Designing a minibinder against NADH-quinone oxidoreductase subunit E

This site on NADH-quinone oxidoreductase subunit E poses a mixed chemical problem: nonpolar side chains lie among charged groups and exposed backbone, so a binder must cover the greasy surface without stranding its polar neighbours.

The target sequence is: MSIDSSNIIKPFVEKKGGLMPALHALQHHLGFISKDNIAELAIAFNCSQAEVIDVITFYDDFRLVPIGKNIIKICQAEACQSQNCKQLLSDLTSYFSLEMGETSDDLNVTLKEVFCLGNCAVGPSVMINDTVIGEATTEKIISHLKNDATQKL

The starting 80-residue minibinder is: MEREQQVFRDAIREAKSPEAKRRIQRILRSFQRVLARKYREADAVDPGDEEAHFDIEFEMVQSYMKRKRRARRILRRANN

Backbone model:
């Protein structure tokens, strides 16, 4: 159990209807609601994990999947919305079977829209984690992901 | 997970375009395949292993939340 999650939940335990604000706070600080967070909430609010899950599933806002190991940020600036940028977006969403803002089931990849990477004049730009790829193509992105996975093993 | 499947059926009815209806139908079928796989996994697990059963259920809920967000996005775009 993380000390960070306990500290995030604590201010809401004494409040009427505090479960919802606690869930929002957890997601704000951690990016998603984990299985361990659900167990912590059940204990803290003296309810079952099933009751916590029912609240989560009733609303659209909660995320139960962590951000992927590799975050592919795709520039959405108007200068990057040429035919090449539209084609790249289409290719990536088709290849990964993901929409923007989604994470793959194997938790390997998250596709994310960003406003500007500062490289719009060089053509389609993406950032994979902290690395910027100019003149990006699906092939360059896939090649970069394979190299990173091999080196991180 | 019948209540969760009904969310997709309701979204299909509310979608104003045939294309949106077809996309959401594909999402529901994908979710049903996940459920079928997870139910088979649950059958293979020791009935007394409560942690393993919860893990399988949690994965079904994860799949549901992901697909619900996608379906809601499709519905919003088609109807607005």
């Amino acid at each position: 159990m993380s000390i960070d999650s306990s500290n995030i939940i604590k201010p809401f335990v004494e409040k009427k209807g505090g479960l919802m604000p606690a869930l929002h706070a957890l997601q704000h600080h951690l990016g998603f609601i984990s299985k361990d967070n659900i167990a912590e909430l059940a204990i803290a609010f003296n309810c079952s994990q099933a009751e916590v899950i029912d609240v989560i599933t009733f609303y659209d806002d909660f995320r139960l999947v962590p951000i992927g190991k590799n975050i592919i940020k795709i520039c959405q600036a108007e200068a990057c919305q040429s035919q090449n940028c539209k084609q790249l977006l289409s290719d990536l969403t088709s290849y990964f079977s993901l929409e923007m803002g989604e994470t793959s089931d194997d938790l390997n990849v998250t596709l994310k829209e960003v406003f500007c990477l500062g490289n719009c004049a060089v053509g389609p730009s993406v950032m994979i984690n902290d690395t910027v790829i100019g003149e990006a193509t699906t092939e360059k992105i896939i090649s970069h992901l394979k190299n990173d996975a091999t080196q991180k093993l | 997970m019948e209540r969760e499947q009904q969310v997709f059926r309701d979204a299909i009815r509310e979608a104003k375009s045939p294309e949106a209806k077809r996309r959401i139908q594909r999402i529901l079928r994908s979710f049903q395949r996940v459920l079928a796989r997870k139910y088979r996994e649950a059958d293979a697990v020791d009935p007394g292993d409560e942690e393993a059963h919860f893990d399988i259920e949690f994965e079904m809920v994860q799949s549901y939340m992901k697909r619900k967000r996608r379906a809601r996005r499709i519905l919003r775009r088609a109807n607005n």

The binder meets the target mainly through its third helix. Each step adds mutations to the parent sequence, meaning the best design so far. All structures and binding effects here are computed, not measured, and may be mistaken.

1. Were the binder to carry Phe54Glu and Gln62Tyr, how would it fare? Likely far worse than the parent sequence. In the parent's third helix, Phe54 rests against target Lys35, Gln49 and Ile53, while Gln62 hydrogen-bonds to the backbone of target Leu64. The variant cannot be placed reliably, and either lost nonpolar cover or a lost hydrogen bond could be responsible.

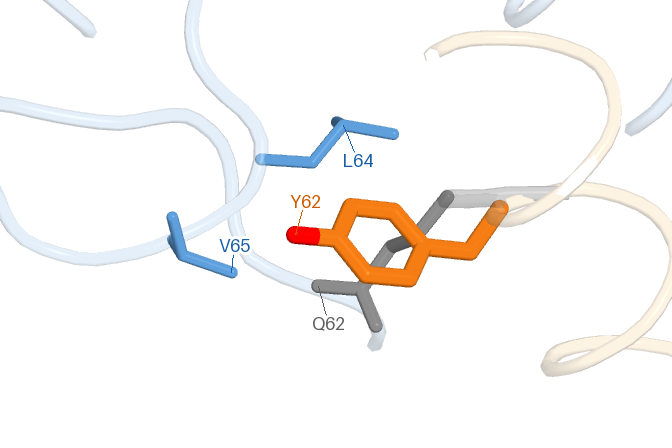
Gln62Tyr is shown beside target Leu64 and Val65, with the old side chain gray, the new one orange and target residues blue. In every panel, a dashed line is a polar contact in that particular model; only those that persist from model to model count as bonds in the text.

2. Would you keep the Ser63Asp and Arg72Lys variant or drop it? Keep it; predicted binding improves, and both mutations carry forward. On the third helix, Lys72 preserves arginine's salt bridge to target Asp60, and position 63 makes no lasting contact either way. Binder Arg70 gains packing against target Glu102, but neither mutation can be credited alone.

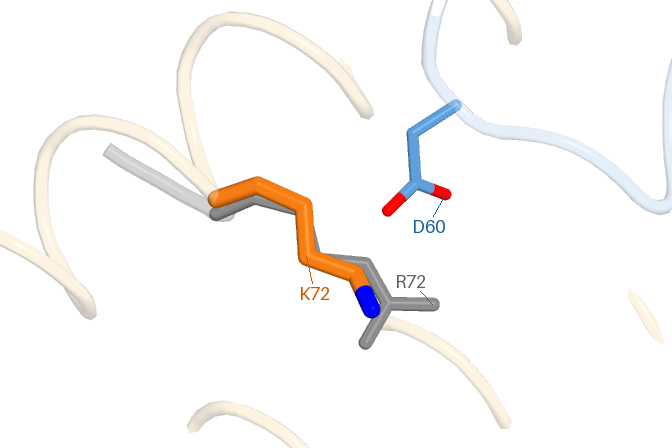
Arg72Lys is shown beside target Asp60.

3. What's the likely effect of Arg23Lys, Val61Leu and Lys68Ser? A loss in predicted binding. Binder Leu61 adds contact with target Thr57, but position 23, on the second helix, loses its salt bridge to target Glu99. Binder Ser68 gives up lysine's salt bridge to target Asp60 and hydrogen bonds to the backbone of target Thr57 and Tyr59, presumably because serine is short and uncharged.

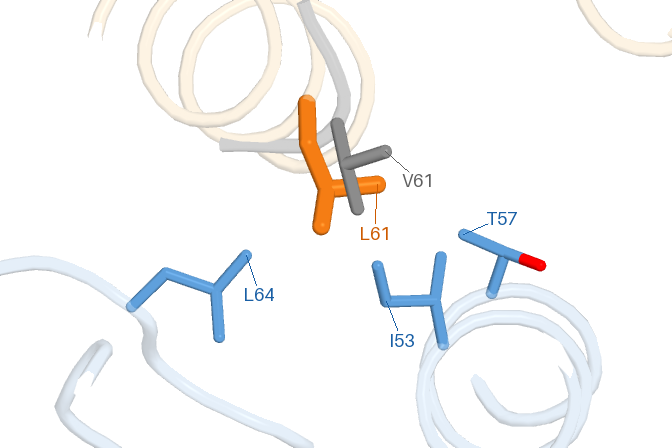
Val61Leu is shown with target Ile53, Thr57 and Leu64.

4. Is a variant with Gln62Phe, Lys68Arg and Arg70Lys something I'd regret ordering? Probably; predicted binding gets far worse, and no dependable complex emerges. Phenylalanine cannot supply glutamine's side-chain hydrogen bond to target Leu64. The other mutations conserve charge but alter the reach and shape of groups that pair with target Asp60 and Glu102.

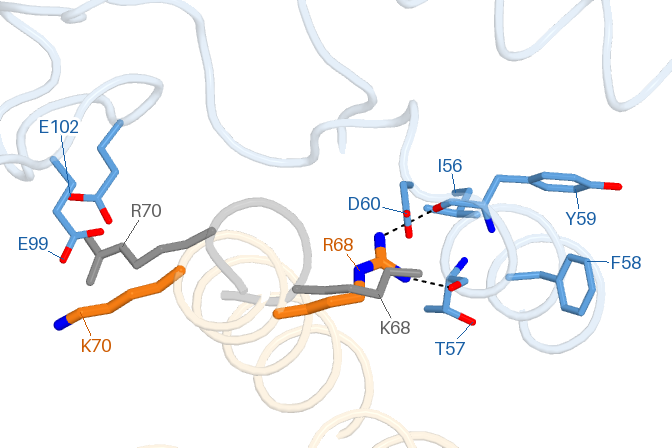
Lys68Arg and Arg70Lys appear with target residues including Thr57, Asp60, Glu99 and Glu102.

5. Is the Lys68Asp and Arg73Lys variant better, worse or tied? Far worse, by prediction, with its placement uncertain. Binder Arg73 only grazes the target loop around Glu99 in the parent. The likelier culprit is binder Asp68, which would bring a negative charge toward target Asp60.

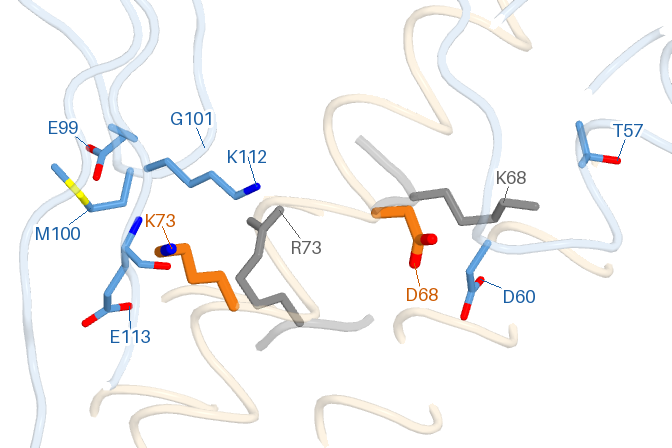
Arg73Lys and Lys68Asp appear with target residues including Thr57, Asp60, Glu99 and Met100.

6. How would a binder carrying Phe58Ile and Lys68Leu fare? Likely far worse than the parent sequence. Binder Phe58 lies against target Lys35 and Ile38, and a branched isoleucine may not cover them as a flat ring does. Leucine cannot make binder Lys68's polar bonds. Without a trustworthy bound structure, both explanations remain inferences.

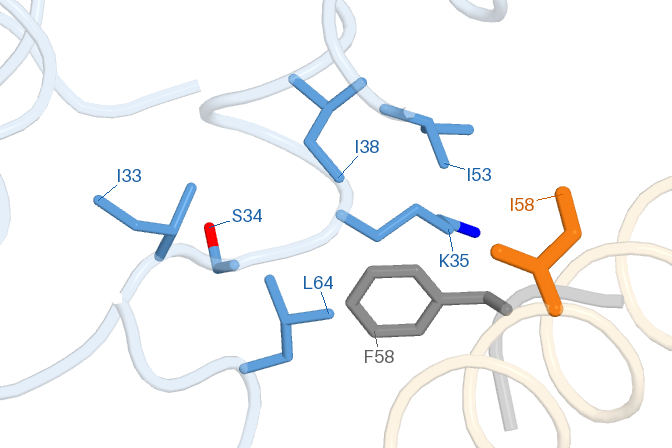
Phe58Ile is shown near target Ser34, Lys35, Ile38 and Leu64.

7. Would you keep or drop Gln62Trp, Met65Tyr and Ile74Tyr? Drop them; predicted binding suffers badly, and the binder finds no convincing position. Its Met65 normally nestles among target Ile56, Thr57, Phe62 and Leu64, while its Ile74 has no regular target partner. Rigid rings at binder positions 62 and 65 may crowd a surface that flexible chains can follow.

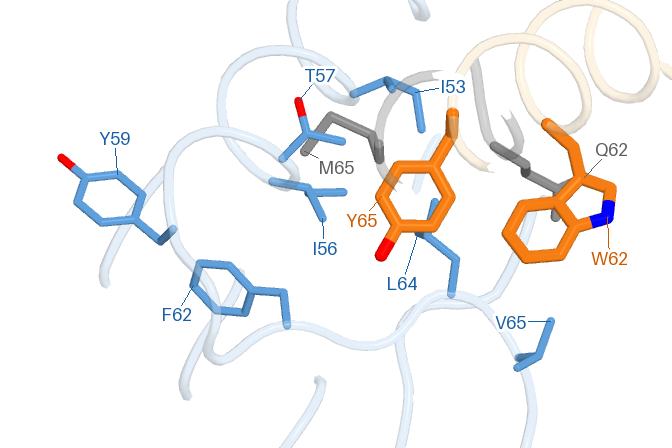
Met65Tyr and Gln62Trp appear near target Ile56, Thr57, Phe62 and Leu64.

8. What's the likely effect of Phe58Ser, Arg69Lys and Arg77Val? A large loss in predicted binding, leaving the complex poorly defined. Serine removes the binder's ring beside target Ile38, and valine cannot keep binder Arg77's salt bridge to target Glu113. Binder Lys69 would retain a positive charge near target Arg63.

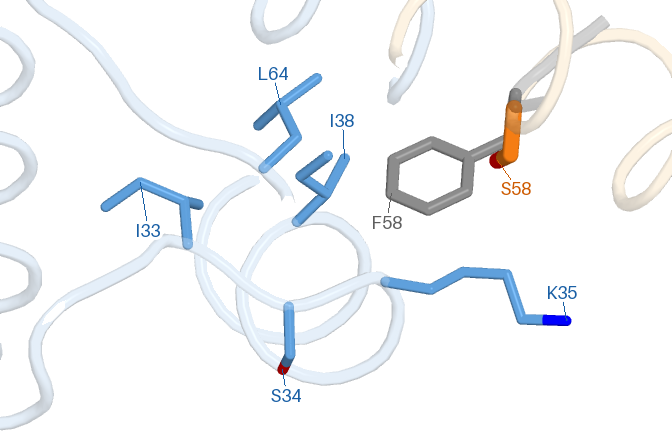
Phe58Ser, overlaid on the earlier design's pose, is shown near target Lys35, Ile38 and Leu64.

9. Would I regret ordering Phe58Ser with Lys68Ala? Probably; binding is expected to get much worse. No reliable arrangement is found, but these small side chains would plausibly weaken separate footholds of the third helix: the packing at target Lys35 and Ile38, and the polar network around target Asp60.

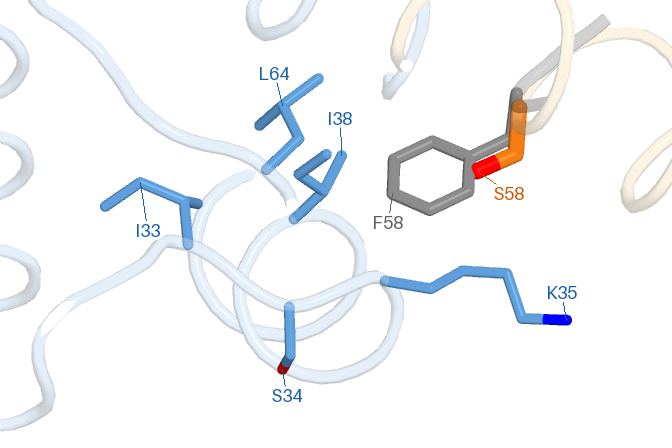
Phe58Ser is superimposed on the earlier design's pose beside target Ile33, Ser34, Lys35 and Ile38.

10. Does Phe58Asp with Lys68Arg count as better, worse or a tie? Much worse in the prediction, with no settled binding geometry. Aspartate would put a charge against nonpolar target Ile38, where shedding water is costly. Arginine at binder position 68 again comes with another change, so its own effect is unknown.

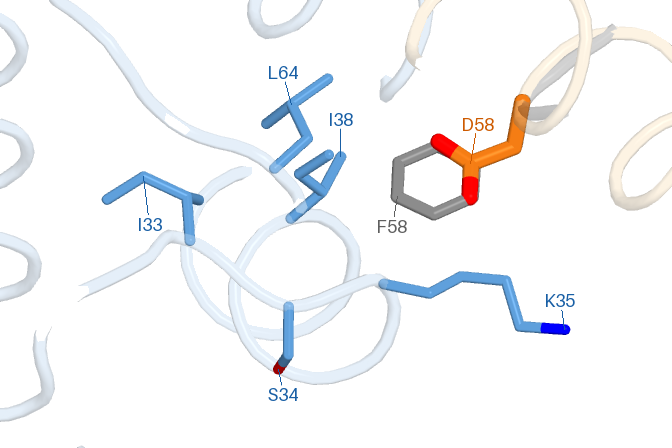
Phe58Asp, overlaid on the earlier design's pose, appears near target Lys35, Ile38 and Leu64.

11. Were the binder to carry Asp55Asn, Phe58Lys and Lys68Leu, how would it fare? Likely far worse than the parent sequence. The new contacts cannot be read, but asparagine lacks the charge for binder Asp55's salt bridge to target Lys35, and binder Lys58 might repel that same residue. Leucine again removes the charge facing target Asp60.

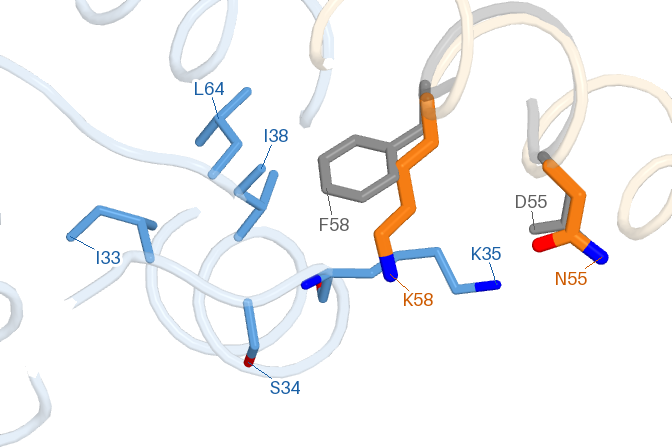
Phe58Lys and Asp55Asn are laid onto the earlier design's pose near target Ser34, Lys35 and Ile38.

12. Would you keep the Lys21Arg and Lys66Pro variant or drop it? Keep it; modelled binding improves, and it becomes the parent sequence. Neither new residue steadily touches the target, and binder positions 66 and 23 lose salt bridges to target Asp105 and Glu99. However, binder Phe54, Asp55 and Phe58 gain packing against target Ile38, Lys35 and Ser34, respectively. Proline often bends helices and might reseat the third one, though its effect is not isolated.

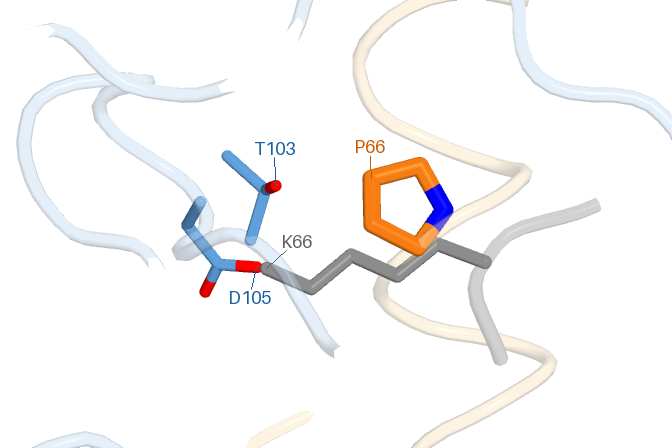
Lys66Pro is shown with target Thr103 and Asp105.

13. What's the likely effect of Phe54Tyr and Arg69Met? A loss in computed binding. Binder Tyr54 gains a hydrogen bond to target Gln49 but loses contact with target Ile38. Binder Met69 removes a like charge near target Arg63, yet surrenders arginine's hydrogen bonds to the backbone of target Asp60 and Phe62. The losses apparently outweigh the gains.

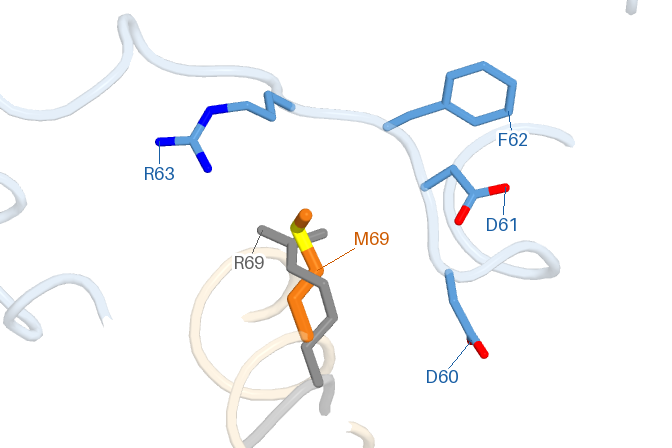
Arg69Met is shown beside target Asp60, Asp61, Phe62 and Arg63.

14. Would I regret ordering Ala15Val, Leu28Phe and Val61Ala together? No; predicted binding improves, and all three carry forward. Binder positions 15, in a loop, and 28, in the second helix, make no persistent target contact. Ala61 only skims target Ile53, Thr57 and Leu64, where valine packs. Meanwhile, first-helix Arg3 gains a hydrogen bond to the backbone of target Asp54 and contact with target Phe58, although binder Glu4 also nears that aspartate. The smaller alanine may permit a closer approach.

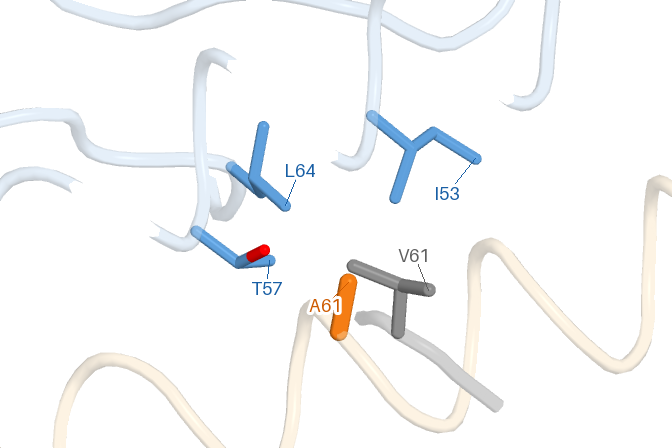
Val61Ala is shown with target Ile53, Thr57 and Leu64.

15. Is the Val7Phe, Arg21Lys and Ala61Tyr variant better, worse or tied? Far worse, as modelled. Binder Tyr61 presses against target Ile53 and Thr57, while binder positions 7 and 21 stay unengaged. Binder Arg3 loses its newly gained contacts, suggesting that the large ring props the first helix away.

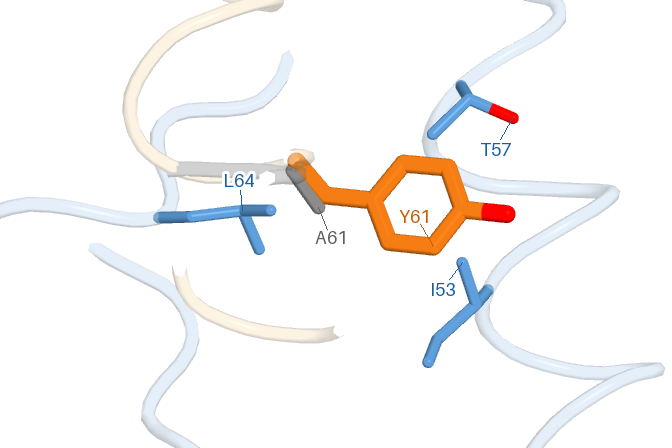
Ala61Tyr appears with target Ile53, Thr57 and Leu64, with the old binder laid onto the new pose.

16. How would a binder carrying Ala61Tyr and Met65Asp fare? Likely far worse than the parent sequence, with no credible docked arrangement. Besides the added bulk at binder position 61, aspartate replaces a methionine lying against target Ile56, Thr57, Asp60 and Phe62. A negative charge probably suits neither the nonpolar neighbours nor the acidic one.

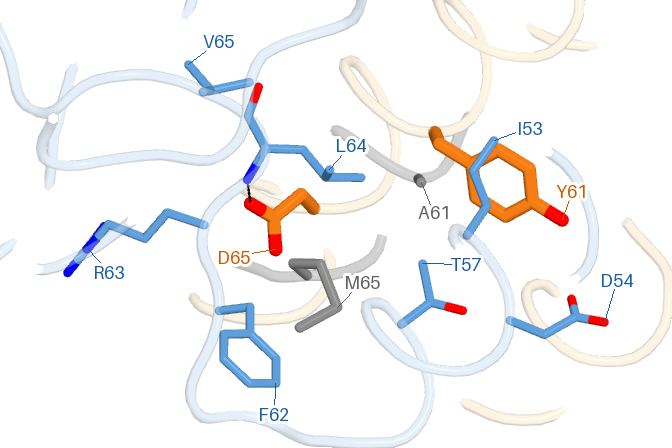
Met65Asp and Ala61Tyr appear near target Ile53, Thr57, Phe62 and Leu64.

17. Would you keep or drop Arg3Ala, Phe58Ile and Lys68Ile? Drop them; predicted binding falls sharply, and the binder's position becomes uncertain. Alanine cannot reproduce binder Arg3's hydrogen bonds to target Asp54 and Thr57. The isoleucines replace the ring beside target Ile38 and the charge beside target Asp60, so any of these mutations could contribute.

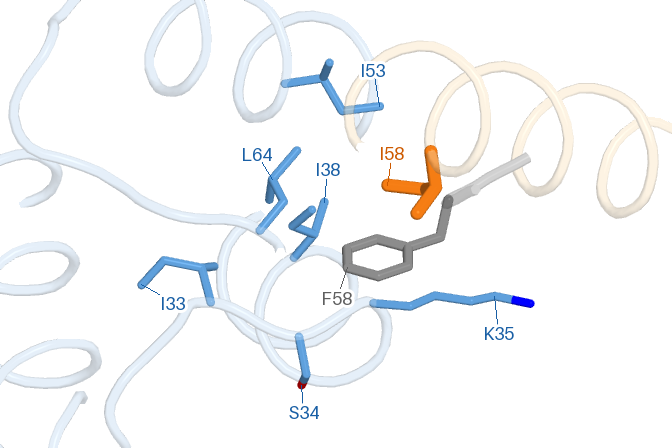
Phe58Ile appears with target residues including Ser34, Lys35, Ile38 and Leu64.

The best design comes from step 14 and is predicted to bind far better than the start, with a confidently modelled interface. It carries Ala15Val, Lys21Arg, Leu28Phe, Val61Ala, Ser63Asp, Lys66Pro and Arg72Lys.

Its sequence is: MEREQQVFRDAIREVKSPEARRRIQRIFRSFQRVLARKYREADAVDPGDEEAHFDIEFEMAQDYMPRKRRAKRILRRANN

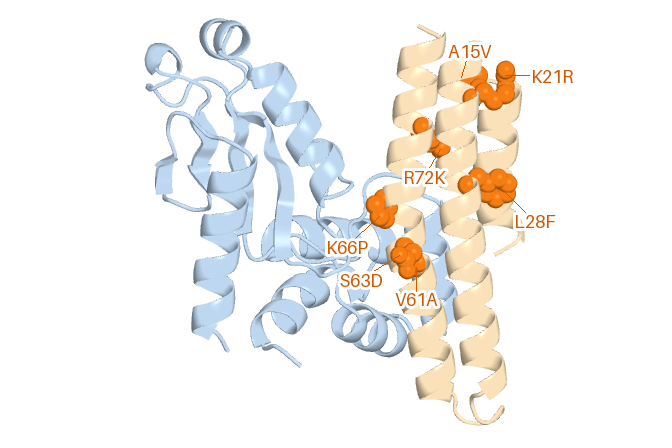
The final complex shows the target in pale blue and the binder in pale orange, with side chains that differ from the start as orange spheres.

What does this target want from a binder? The predictions favor a helix with Phe54 and Phe58 covering the patch around target Lys35 and Ile38, and Asp55 pairing with that lysine. They favor a flexible, nonpolar Met65 on the binder and a small residue at its position 61, which may let its Arg3 reach the surface.

Along the target's loop, the favored binder residues are polar: Gln62, Lys68 and Arg69 hydrogen-bond to backbone, while Lys68 and Lys72 pair with target Asp60. Every variant replacing binder Phe58 or Lys68 fares worse, even with arginine at 68, although neither position is ever changed alone.

The predictions argue against bulk at binder position 61, aromatic rings at 62 or 65, and charges at 54, 58 or 65. They are more forgiving of outlying salt bridges, since those from binder positions 23 and 66 disappear in a design whose computed binding improves.